Designing an antibody Fv against HPr

How does an antibody grip a surface where greasy side chains, small residues that leave backbone exposed, and charges of both signs lie close together? That was the problem posed by this site on HPr, a bacterial phosphocarrier protein. All structures and binding effects here were computed, and none were measured.

Target: MHKKTIMLNSDEGLHARPAAKFVQKANKYQSEIEIEFCGSRVNGKSIIGIMSLGAYPGENITIMANGVDEKKAVEDLINFLQSGYKEI

Starting Fv: VH: EVQLLESGGGVVQPGGSLRLSCAASGFTSNFLPSNWVRQAPGRGLEWVSAINRSGTVTYYADSVKGRFTISRDNSKNTLYLQMNSLRAEDTAVYYCAKRVGKRVSRDDYEFSDYWGQGTLVTVSS VL: DIVMTQSPLSLPVTPGEPASISCRSSQSLVLEDIVTTLDWYLQKPGQSPQLLIYLLSYRASGVPDRFSGSGSGTDFTLKISRVEAEDVGVYYCMQILQFPRTFGQGTRLEIK

Here is the predicted structure of the unmutated complex.
């Protein structure tokens, strides 16, 4: 398992559009993906799960991956969240 | 059992101030109420404001921006709305609300909404 | 801001008959072809709003299957296959794509 904690520093955080894009990226990896926020863990490949976290800009989240591509998955998902993401 | 209870409504003159509170019970500390929604008498719903879990990011409807301030006290499981420079058009029942994700299977979730009963704010001469 | 427009504003129905409420958004509510960020609320007389449908077509817990939501990116429909007396109230659509959140004007469903 590989994990890393980051602060959401985009203008939109991890809700609505960022959440949808995150789920799209997460589904491309073989690893199981989880996000932890404030003691809650959700499936990182579930749009309802991600949207239910309520992770706004300025919040700290932990991305966890477990599988053959776990390091690549965590790195890519973090880079996506920290890229100041607008439509890519 | 999750419950939300608004308080602090009342009658106030134009230009006055009120502070609304929304007490939460049955939540973990991380699922505190995060939204205010209002409804003028005989009118539709209007979203007013939202705040993130830590209290550091806030959003406002244009109609209240600069006059209303949302805040929270996580140690008391309470959401606040400070309303200043009140106008007649601010007369409404004010609801606090929270949406949570409820796990329904190993990999899936449902949304659930919690709303208080509302507190009436009347702004009149 | 995203403008949400409902029609009709008043909908008298006969119990047992179907009902349909329309909602239109000023821009697409589709997120990356994954979900459509359109919710429906019901406010029964004297009550707080309750979530009825979320993300276009998912029924909230406890909502009967006679309620269904459908639509495109900007045009949405709430259907009730057989109206019951307990369905009276005001129905609102709401977008959750962005802040500020915005509601439609409401559709009052009443028994004629």
């Amino acid at each position: 398992m590989h994990k890393k904690t980051i602060m959401l520093n985009s203008d939109e955080g991890l809700h609505a559009r960022p959440a949808a894009k995150f789920v799209q990226k997460a589904n491309k990896y073989q690893s199981e993906i989880e996000i932890e926020f404030c003691g809650s863990r959700v499936n990182g490949k579930s749009i309802i799960g991600i949207m239910s976290l309520g992770a706004y800009p300025g919040e700290n989240i932990t991305i966890m991956a477990n599988g053959v591509d776990e390091k690549k998955a965590v790195e890519d998902l973090i880079n996506f969240l920290q890229s100041g993401y607008k439509e890519i | 059992e999750v419950q939300l209870l608004e308080s602090g409504g009342g009658v106030v003159q134009p230009g006055g101030s009120l502070r609304l509170s929304c007490a939460a019970s049955g939540f973990t500390s991380n699922f505190l109420p995060s939204n205010w929604v209002r409804q003028a008498p005989g009118r539709g719903l209007e979203w007013v404001s939202a705040i993130n879990r830590s209290g550091t990011v806030t959003y406002y409807a244009d109609s209240v921006k600069g006059r209303f301030t949302i805040s929270r006290d996580n140690s008391k499981n309470t959401l606040y709305l400070q309303m200043n420079s009140l106008r007649a058009e601010d007369t409404a029942v004010y609801y606090c609300a929270k949406r949570v994700g409820k796990r329904v299977s190993r990999d899936d979730y449902e949304f659930s909404d919690y709303w208080g009963q509302g507190t009436l704010v009347t702004v009149s001469s | 801001d995203i403008v949400m427009t409902q029609s009709p504003l008043s909908l008298p129905v006969t119990p047992g008959e179907p009902a349909s409420i329309s909602c239109r958004s000023s821009q697409s509510l589709v997120l990356e072809d994954i979900v459509t960020t359109l919710d429906w609320y019901l406010q029964k007389p004297g009550q707080s709003p309750q979530l009825l449908i979320y993300l276009l077509s998912y029924r909230a817990s406890g909502v009967p299957d006679r309620f269904s939501g459908s639509g495109s990116g900007t045009d949405f429909t709430l259907k009730i296959s057989r109206v019951e007396a307990e369905d009276v109230g005001v129905y609102y659509c709401m977008q959750i794509l962005q802040f500020p959140r915005t509601f439609g004007q409401g559709t009052r469903l009443e028994i004629k």

Binder residues carry H: or L: for the heavy or light chain, and target residues have no prefix. Numbering is sequential along each chain and follows no antibody scheme.

In the starting model, CDR-L1 lay along the target helix bearing R17, A20, K21 and Q24. CDR-H3 covered the helical stretch around I48, M51 and S52, while CDR-H2 met Y56, P57 and E59. This design was the first lead, and each mutant was built on the current lead and compared with it.

1. Our calculations indicated that H:F31Y/H:Y109Q/H:F111V/L:E32T strongly disfavored complex formation. In CDR-H3, H:Y109 had covered V42, S46, I48 and G49 and hydrogen-bonded to the N43 backbone, while H:F111 had rested on I48, M51 and S52. L:E32 had paired with K21, and H:F31 had only grazed S40. The mutant could not be placed reliably, but losing both CDR-H3 rings was a plausible cause.

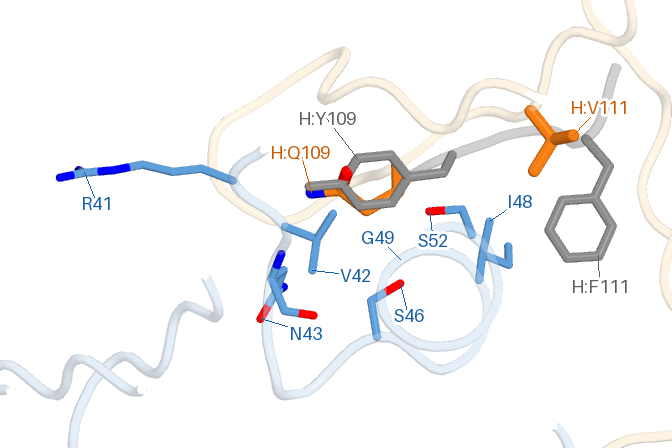
H:Y109Q/H:F111V near V42, N43, I48, G49 and S52, with old side chains gray, new ones orange and target residues blue. These views use one predicted model apiece and draw its polar contacts as dashes; the text follows the consensus of the predictions, so the two can differ.

2. The predicted outcome of H:R103Y/L:Y58V was a loss of binding. H:R103 in CDR-H3 had hydrogen-bonded to the R41 backbone, and L:Y58 in CDR-L2 had leaned against I48. With no dependable model of the new complex, neither mutation could be singled out.

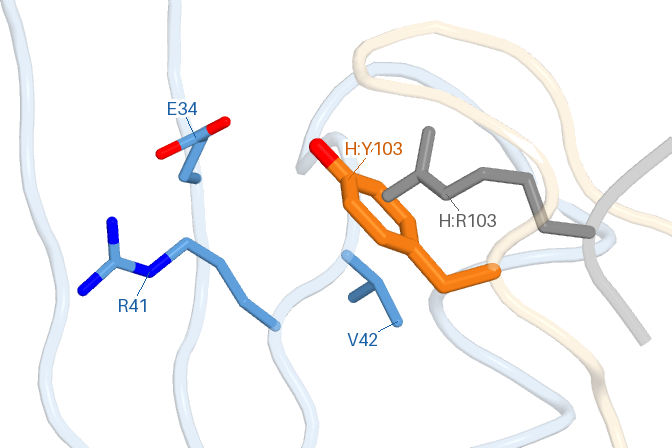
H:R103Y near target E34, R41 and V42.

3. With H:R53H/L:L31R, the Fv was predicted to bind about as tightly as the current lead. The CDR-H2 histidine kept arginine's contacts with target F37 and C38 and the backbone hydrogen bond to E59. L:R31 gave up leucine's contacts with A16 and A20 and brought positive charge close to R17, with surprisingly little net effect. The lead stayed.

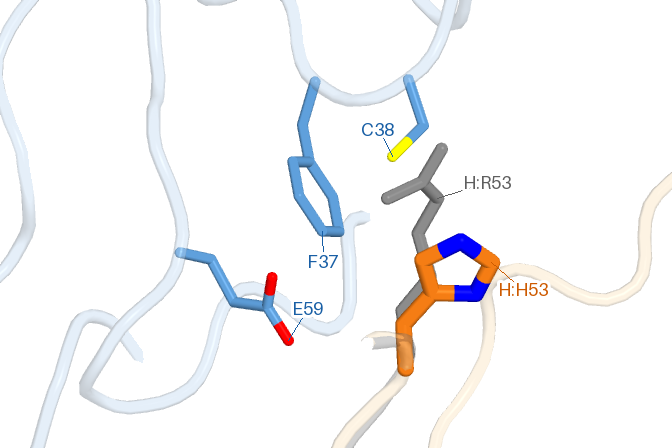
H:R53H beside target F37, C38 and E59.

4. Calculations indicated that H:Y109G/L:E32D/L:I34T/L:I96V heavily disfavored the complex. Glycine removed the H:Y109 side chain entirely, and threonine put a smaller, polar group where L:I34 had met A20, V23, Q24 and I47. The acid facing K21 was shortened, as was the peripheral L:I96. No trustworthy structure emerged, so lost hydrophobic burial was only a likely explanation.

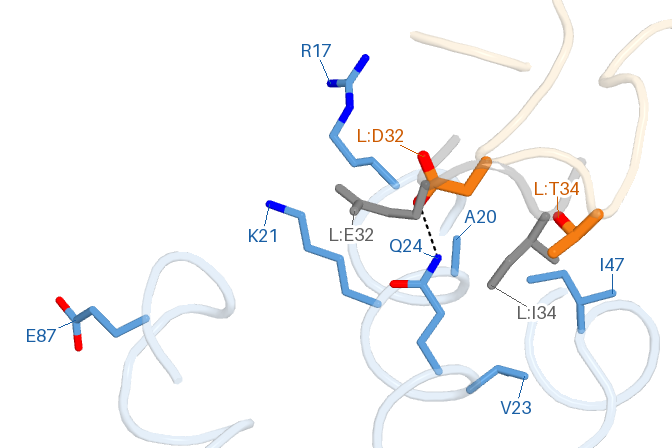
L:E32D/L:I34T near target A20, K21, V23, Q24 and I47.

5. The modelled outcome of H:P33L/H:V57S/L:L31V/L:Q98E was a gain in binding. Leucine in CDR-H1 reached Y56, which proline had not, possibly adding useful nonpolar burial. H:S57 loosened its hold on P57, but neighboring H:T56 gained a hydrogen bond to that residue's backbone. L:V31 kept R17 and A20 while releasing A16, and L:E98 had no consistent partner in this model. All four mutations entered the lead.

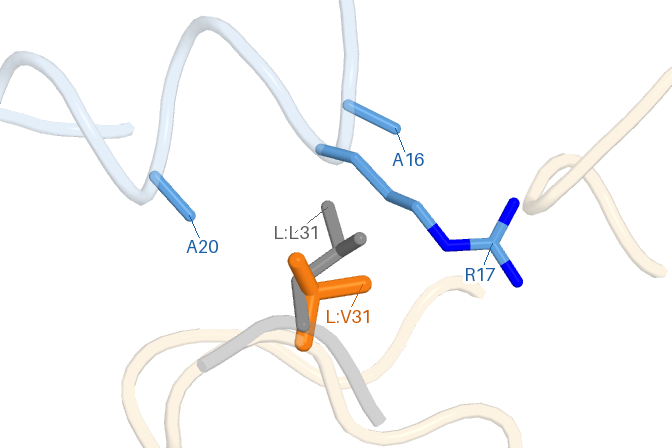
L:L31V beside target A16, R17 and A20.

6. H:R103E/L:Y58I/L:E98D was expected to bind as tightly as the current lead. The hydrogen bond to the R41 backbone disappeared, and L:I58 only brushed I48. Meanwhile L:D98 in CDR-L3 formed a salt bridge with R17, and H:D107 met N43. Either these gains offset the losses or the old contacts mattered little. Nothing was carried forward.

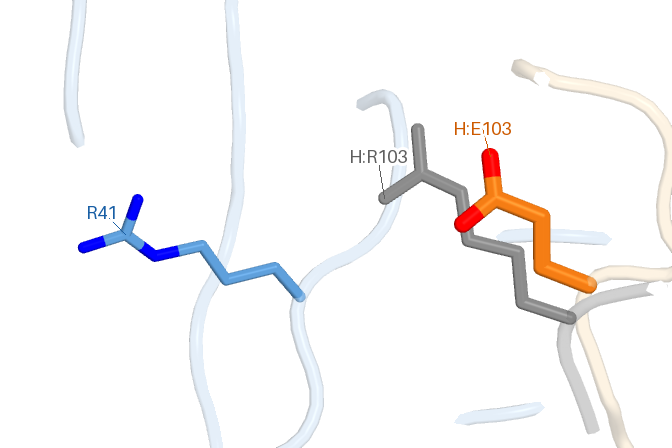
H:R103E beside target R41.

7. By our calculations, H:N30T/H:N52L/H:S57N was neutral toward complex formation. H:N52 had lain against Y56 and the other two had been marginal, while none of the replacements held a target contact. H:L33 also left Y56, but H:L32 found M51 and H:R53 hydrogen-bonded to the L53 backbone. This edge of the interface seemed able to trade contacts, and the lead stayed.

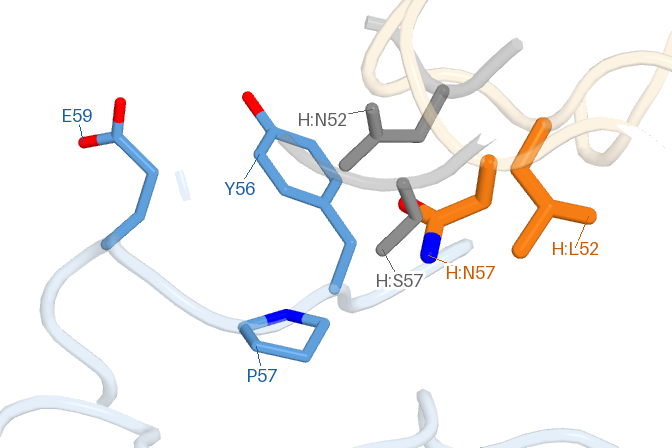
H:N52L/H:S57N near target Y56, P57 and E59.

8. For H:L33P/L:V31L/L:T37I/L:E98Q, the computed outcome was a loss of binding. Three of these reversed mutations from mutant 5. Proline lost Y56, L:L31 traded A20 for A16, and L:Q98 remained unpaired. L:I37 reached M51, where threonine had merely skimmed A16. The result suggested that the reverted residues had been useful as a group, though the isoleucine's effect could not be separated.

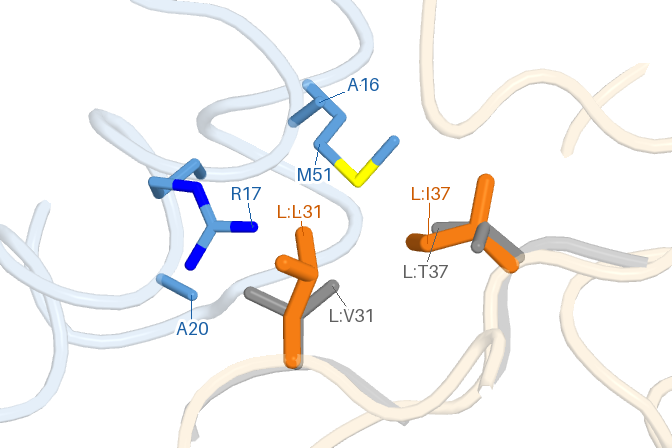
L:V31L/L:T37I near target A16, R17, A20 and M51.

9. H:Y59E/H:Y109F/L:V31I gave a binder predicted to match the current lead, which was retained. Phenylalanine lost the hydrogen bond to the N43 backbone but still covered V42, I48 and G49 and added S52, suggesting that the ring mattered more than the hydroxyl. L:I31 added A16, and H:E59 lost tyrosine's faint contact with Y56. The Fv also shifted on the target, complicating the comparison.

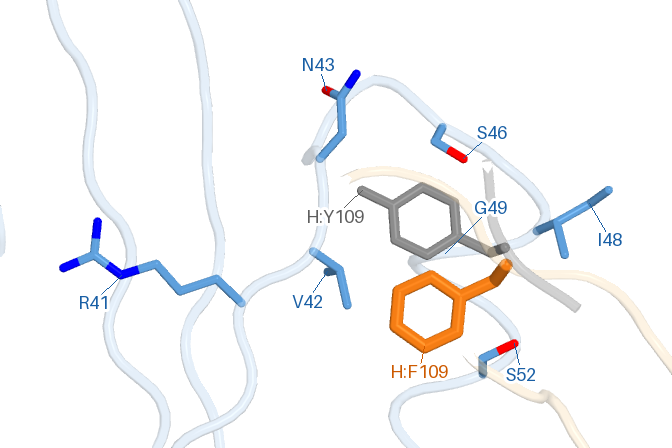
H:Y109F among target V42, N43, I48, G49 and S52.

10. Our calculations indicated that L:T37F favored complex formation. Where threonine had hardly reached A16, this CDR-L1 ring spanned A16, A20 and M51, and H:L32 also met M51. Some contacts of H:F111 and L:E32 lapsed. As a lone mutation it earned the credit, probably by filling nonpolar space between two helices more fully than threonine or isoleucine could. It joined the lead.

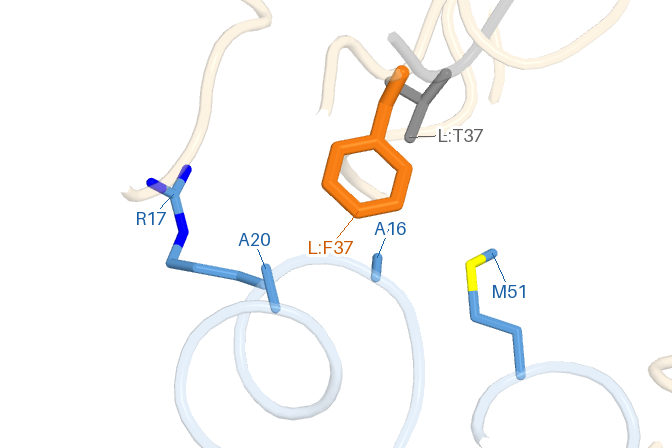
L:T37F beside target A16, R17, A20 and M51.

11. The predicted outcome of L:D33N was no real change in binding. Neither aspartate nor asparagine engaged the target from this CDR-L1 position, so the charge apparently mattered little. The lead kept its aspartate.

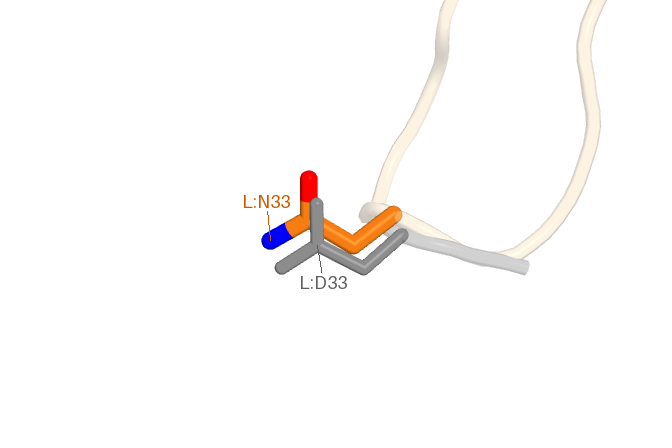
L:D33N, with no target residue close enough to be drawn.

12. With H:Y59V/L:E32H/L:E98L, the Fv was modelled as a looser binder than the current lead. In the lead's model, L:E98 now formed a salt bridge with R17 and H:Y59 lay against Y56, and both interactions were lost. L:H32 kept contact with K21 and Q24, added A20, and hydrogen-bonded to Y85 in place of Q24. The missing charge pair was a reasonable suspect.

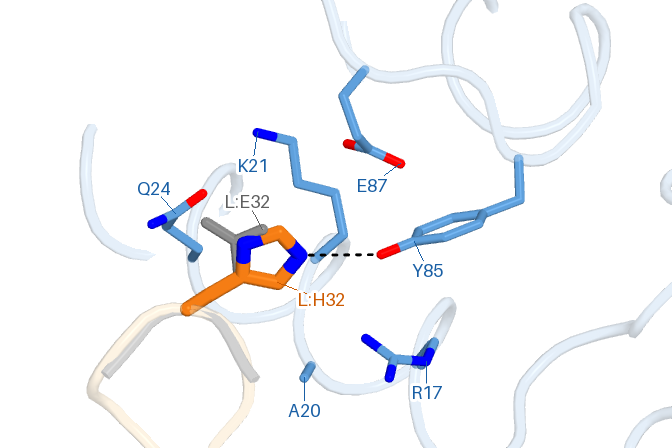
L:E32H near target A20, K21, Q24 and Y85.

13. Calculations showed H:F31T/H:D107S to be neutral toward complex formation. Both positions sat at the fringe before and after, H:31 near G54 and H:107 near N43, which probably explained the tolerance. Elsewhere, L:Y54 gained I48 while CDR-H2 lost contacts with Y56 and E59. Neither mutation was kept.

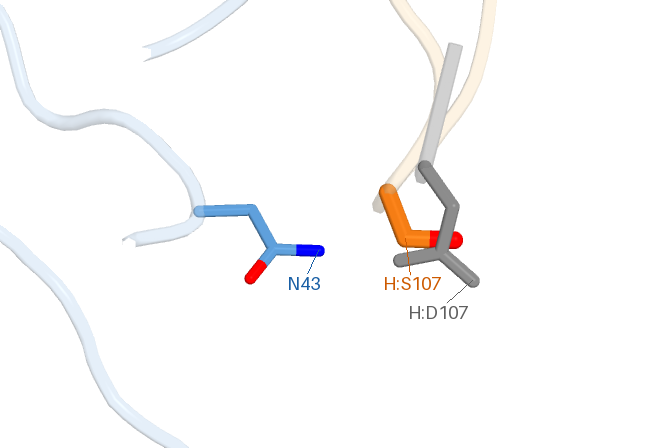
H:D107S beside target N43.

14. The expected outcome of H:R53I/H:G101L/H:E110Q/L:E98Y was a loss of binding. H:I53 added target F37 to its C38 contact, H:L101 pressed against S52, and H:Q110 lost a glancing contact with I48. However, L:Y98 could not keep the R17 salt bridge, and both H:L32 and H:F111 left M51. Those losses may have outweighed the gains, including a new pairing of H:R103 with E34.

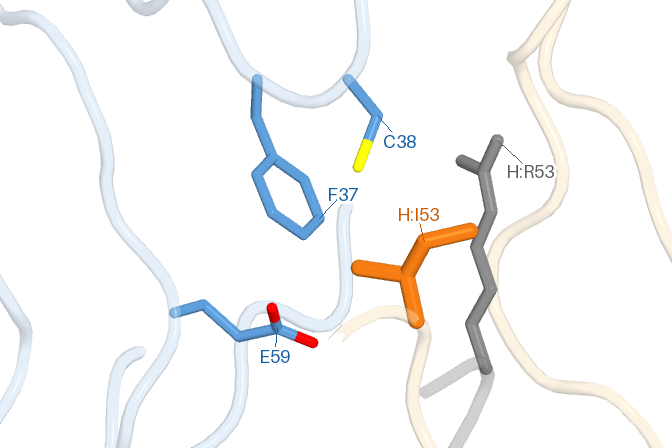
H:R53I beside target F37, C38 and E59.

15. H:F111W was predicted to bind as tightly as the current lead. Tryptophan kept I48 and M51 and added a hydrogen bond to S52, but H:L32 lost M51 and L:F37 lost A20. The larger ring apparently fitted without a net benefit, and it was not adopted.

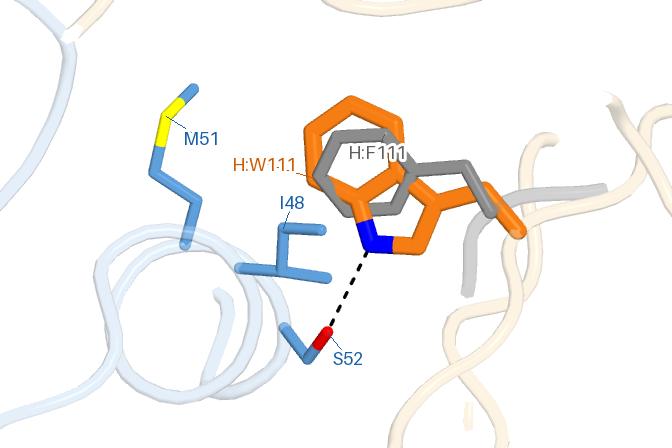
H:F111W against target I48, M51 and S52.

16. Our calculations indicated that L:E32A/L:V35A favored the complex. L:A32 left K21 but still met Q24, with a backbone hydrogen bond, and L:A35 largely withdrew from I47. Their neighbors took over, L:V31 reaching K21 and L:I34 meeting I47, while L:Y54 gained I48. Trimming may have let CDR-L1 settle better against the target. Both alanines entered the lead.

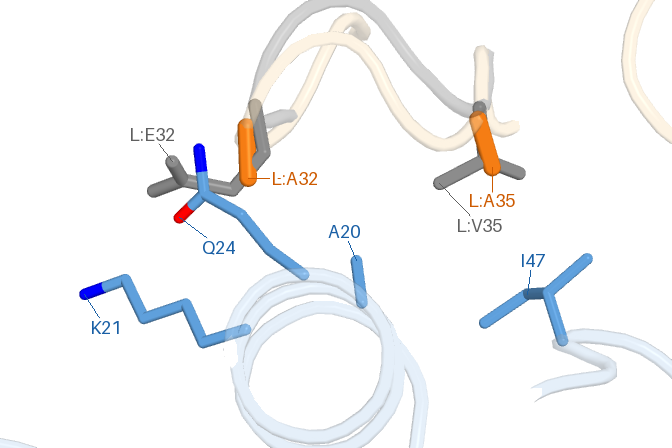
L:E32A/L:V35A near target A20, K21, Q24 and I47.

17. The computed outcome of H:L32V/H:N52S/H:F111L was a gain in binding. H:V32 moved from M51 to S52 and G54, H:S52 kept Y56, and H:L111 added S52 to I48 and M51. Hydrogen bonds returned from H:S54 to E59 and from H:T56 to the P57 backbone, and L:F99 met target H15. Smaller side chains perhaps allowed a closer fit, and all three were carried forward.

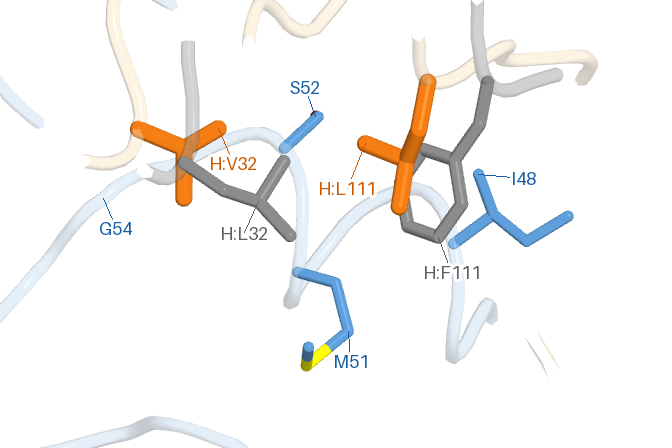
H:F111L/H:L32V near target I48, M51, S52 and G54.

18. H:L33R/H:T56S/H:Y109E/L:I34L was predicted to bind far more loosely than the current lead. H:E109 still hydrogen-bonded to the N43 backbone, but it put a charge against V42, I48 and G49, where burial would probably be costly. L:L34 lost A20 and I47, H:S56 lost the bond to P57, and H:R33 replaced nonpolar contact with Y56 by a hydrogen bond. The damage may have been shared.

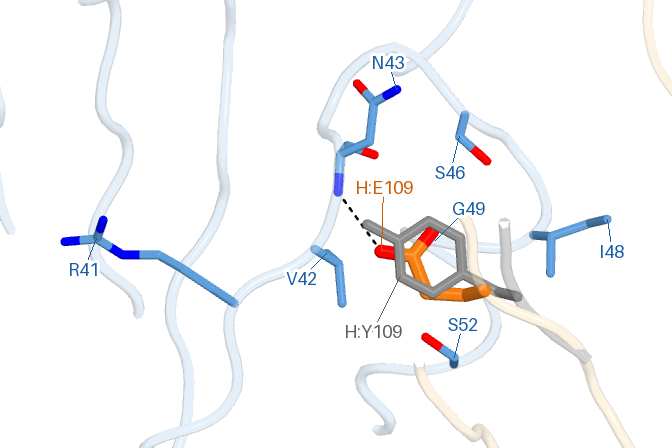
H:Y109E among target V42, N43, S46, I48 and G49.

The best design overall was mutant 17, predicted to bind far better than the start and with a confidently modelled interface. It carried H:L32V/H:P33L/H:N52S/H:V57S/H:F111L and L:L31V/L:E32A/L:V35A/L:T37F/L:Q98E.

Final Fv: VH: EVQLLESGGGVVQPGGSLRLSCAASGFTSNFVLSNWVRQAPGRGLEWVSAISRSGTSTYYADSVKGRFTISRDNSKNTLYLQMNSLRAEDTAVYYCAKRVGKRVSRDDYELSDYWGQGTLVTVSS VL: DIVMTQSPLSLPVTPGEPASISCRSSQSLVVADIATFLDWYLQKPGQSPQLLIYLLSYRASGVPDRFSGSGSGTDFTLKISRVEAEDVGVYYCMQILEFPRTFGQGTRLEIK

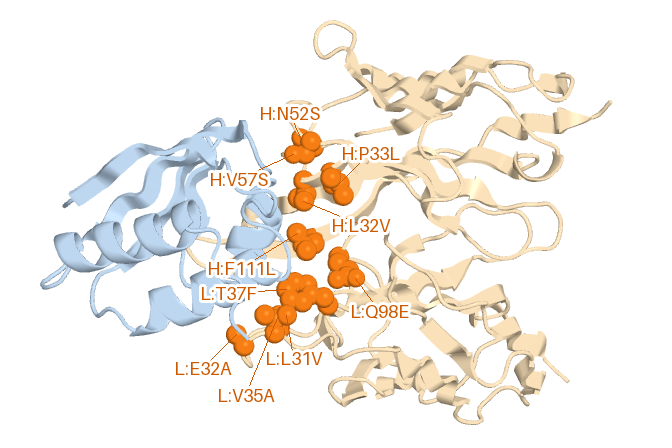
The final complex, with the target pale blue, the binder pale orange and side chains that differ from the start as orange spheres.

For this target, the predictions favored a nonpolar center. That meant an aromatic ring at H:109 over V42, I48 and G49, and a substantial hydrophobe at H:111 against I48 and M51, where leucine sufficed. Phenylalanine at L:37, spanning A16, A20 and M51, was the only gain traced to a single mutation. Isoleucine at L:34 and leucine at H:33 covered the V23/I47 patch and Y56, respectively.

Around that center, the predictions favored an acid at L:98 facing R17, and compact residues at L:31, L:32, L:35, H:32 and H:52, although these were only tested in combinations. CDR-H2 supplied hydrogen bonds to E59 and the P57 backbone, while L:33, H:31 and H:107 tolerated change.

The clearest thing to avoid was a nonaromatic residue at H:109, since every such mutant suffered a large predicted loss, always alongside other mutations. Replacing L:I34 or H:L33, or removing the acid at L:98, also went with weaker predicted binding.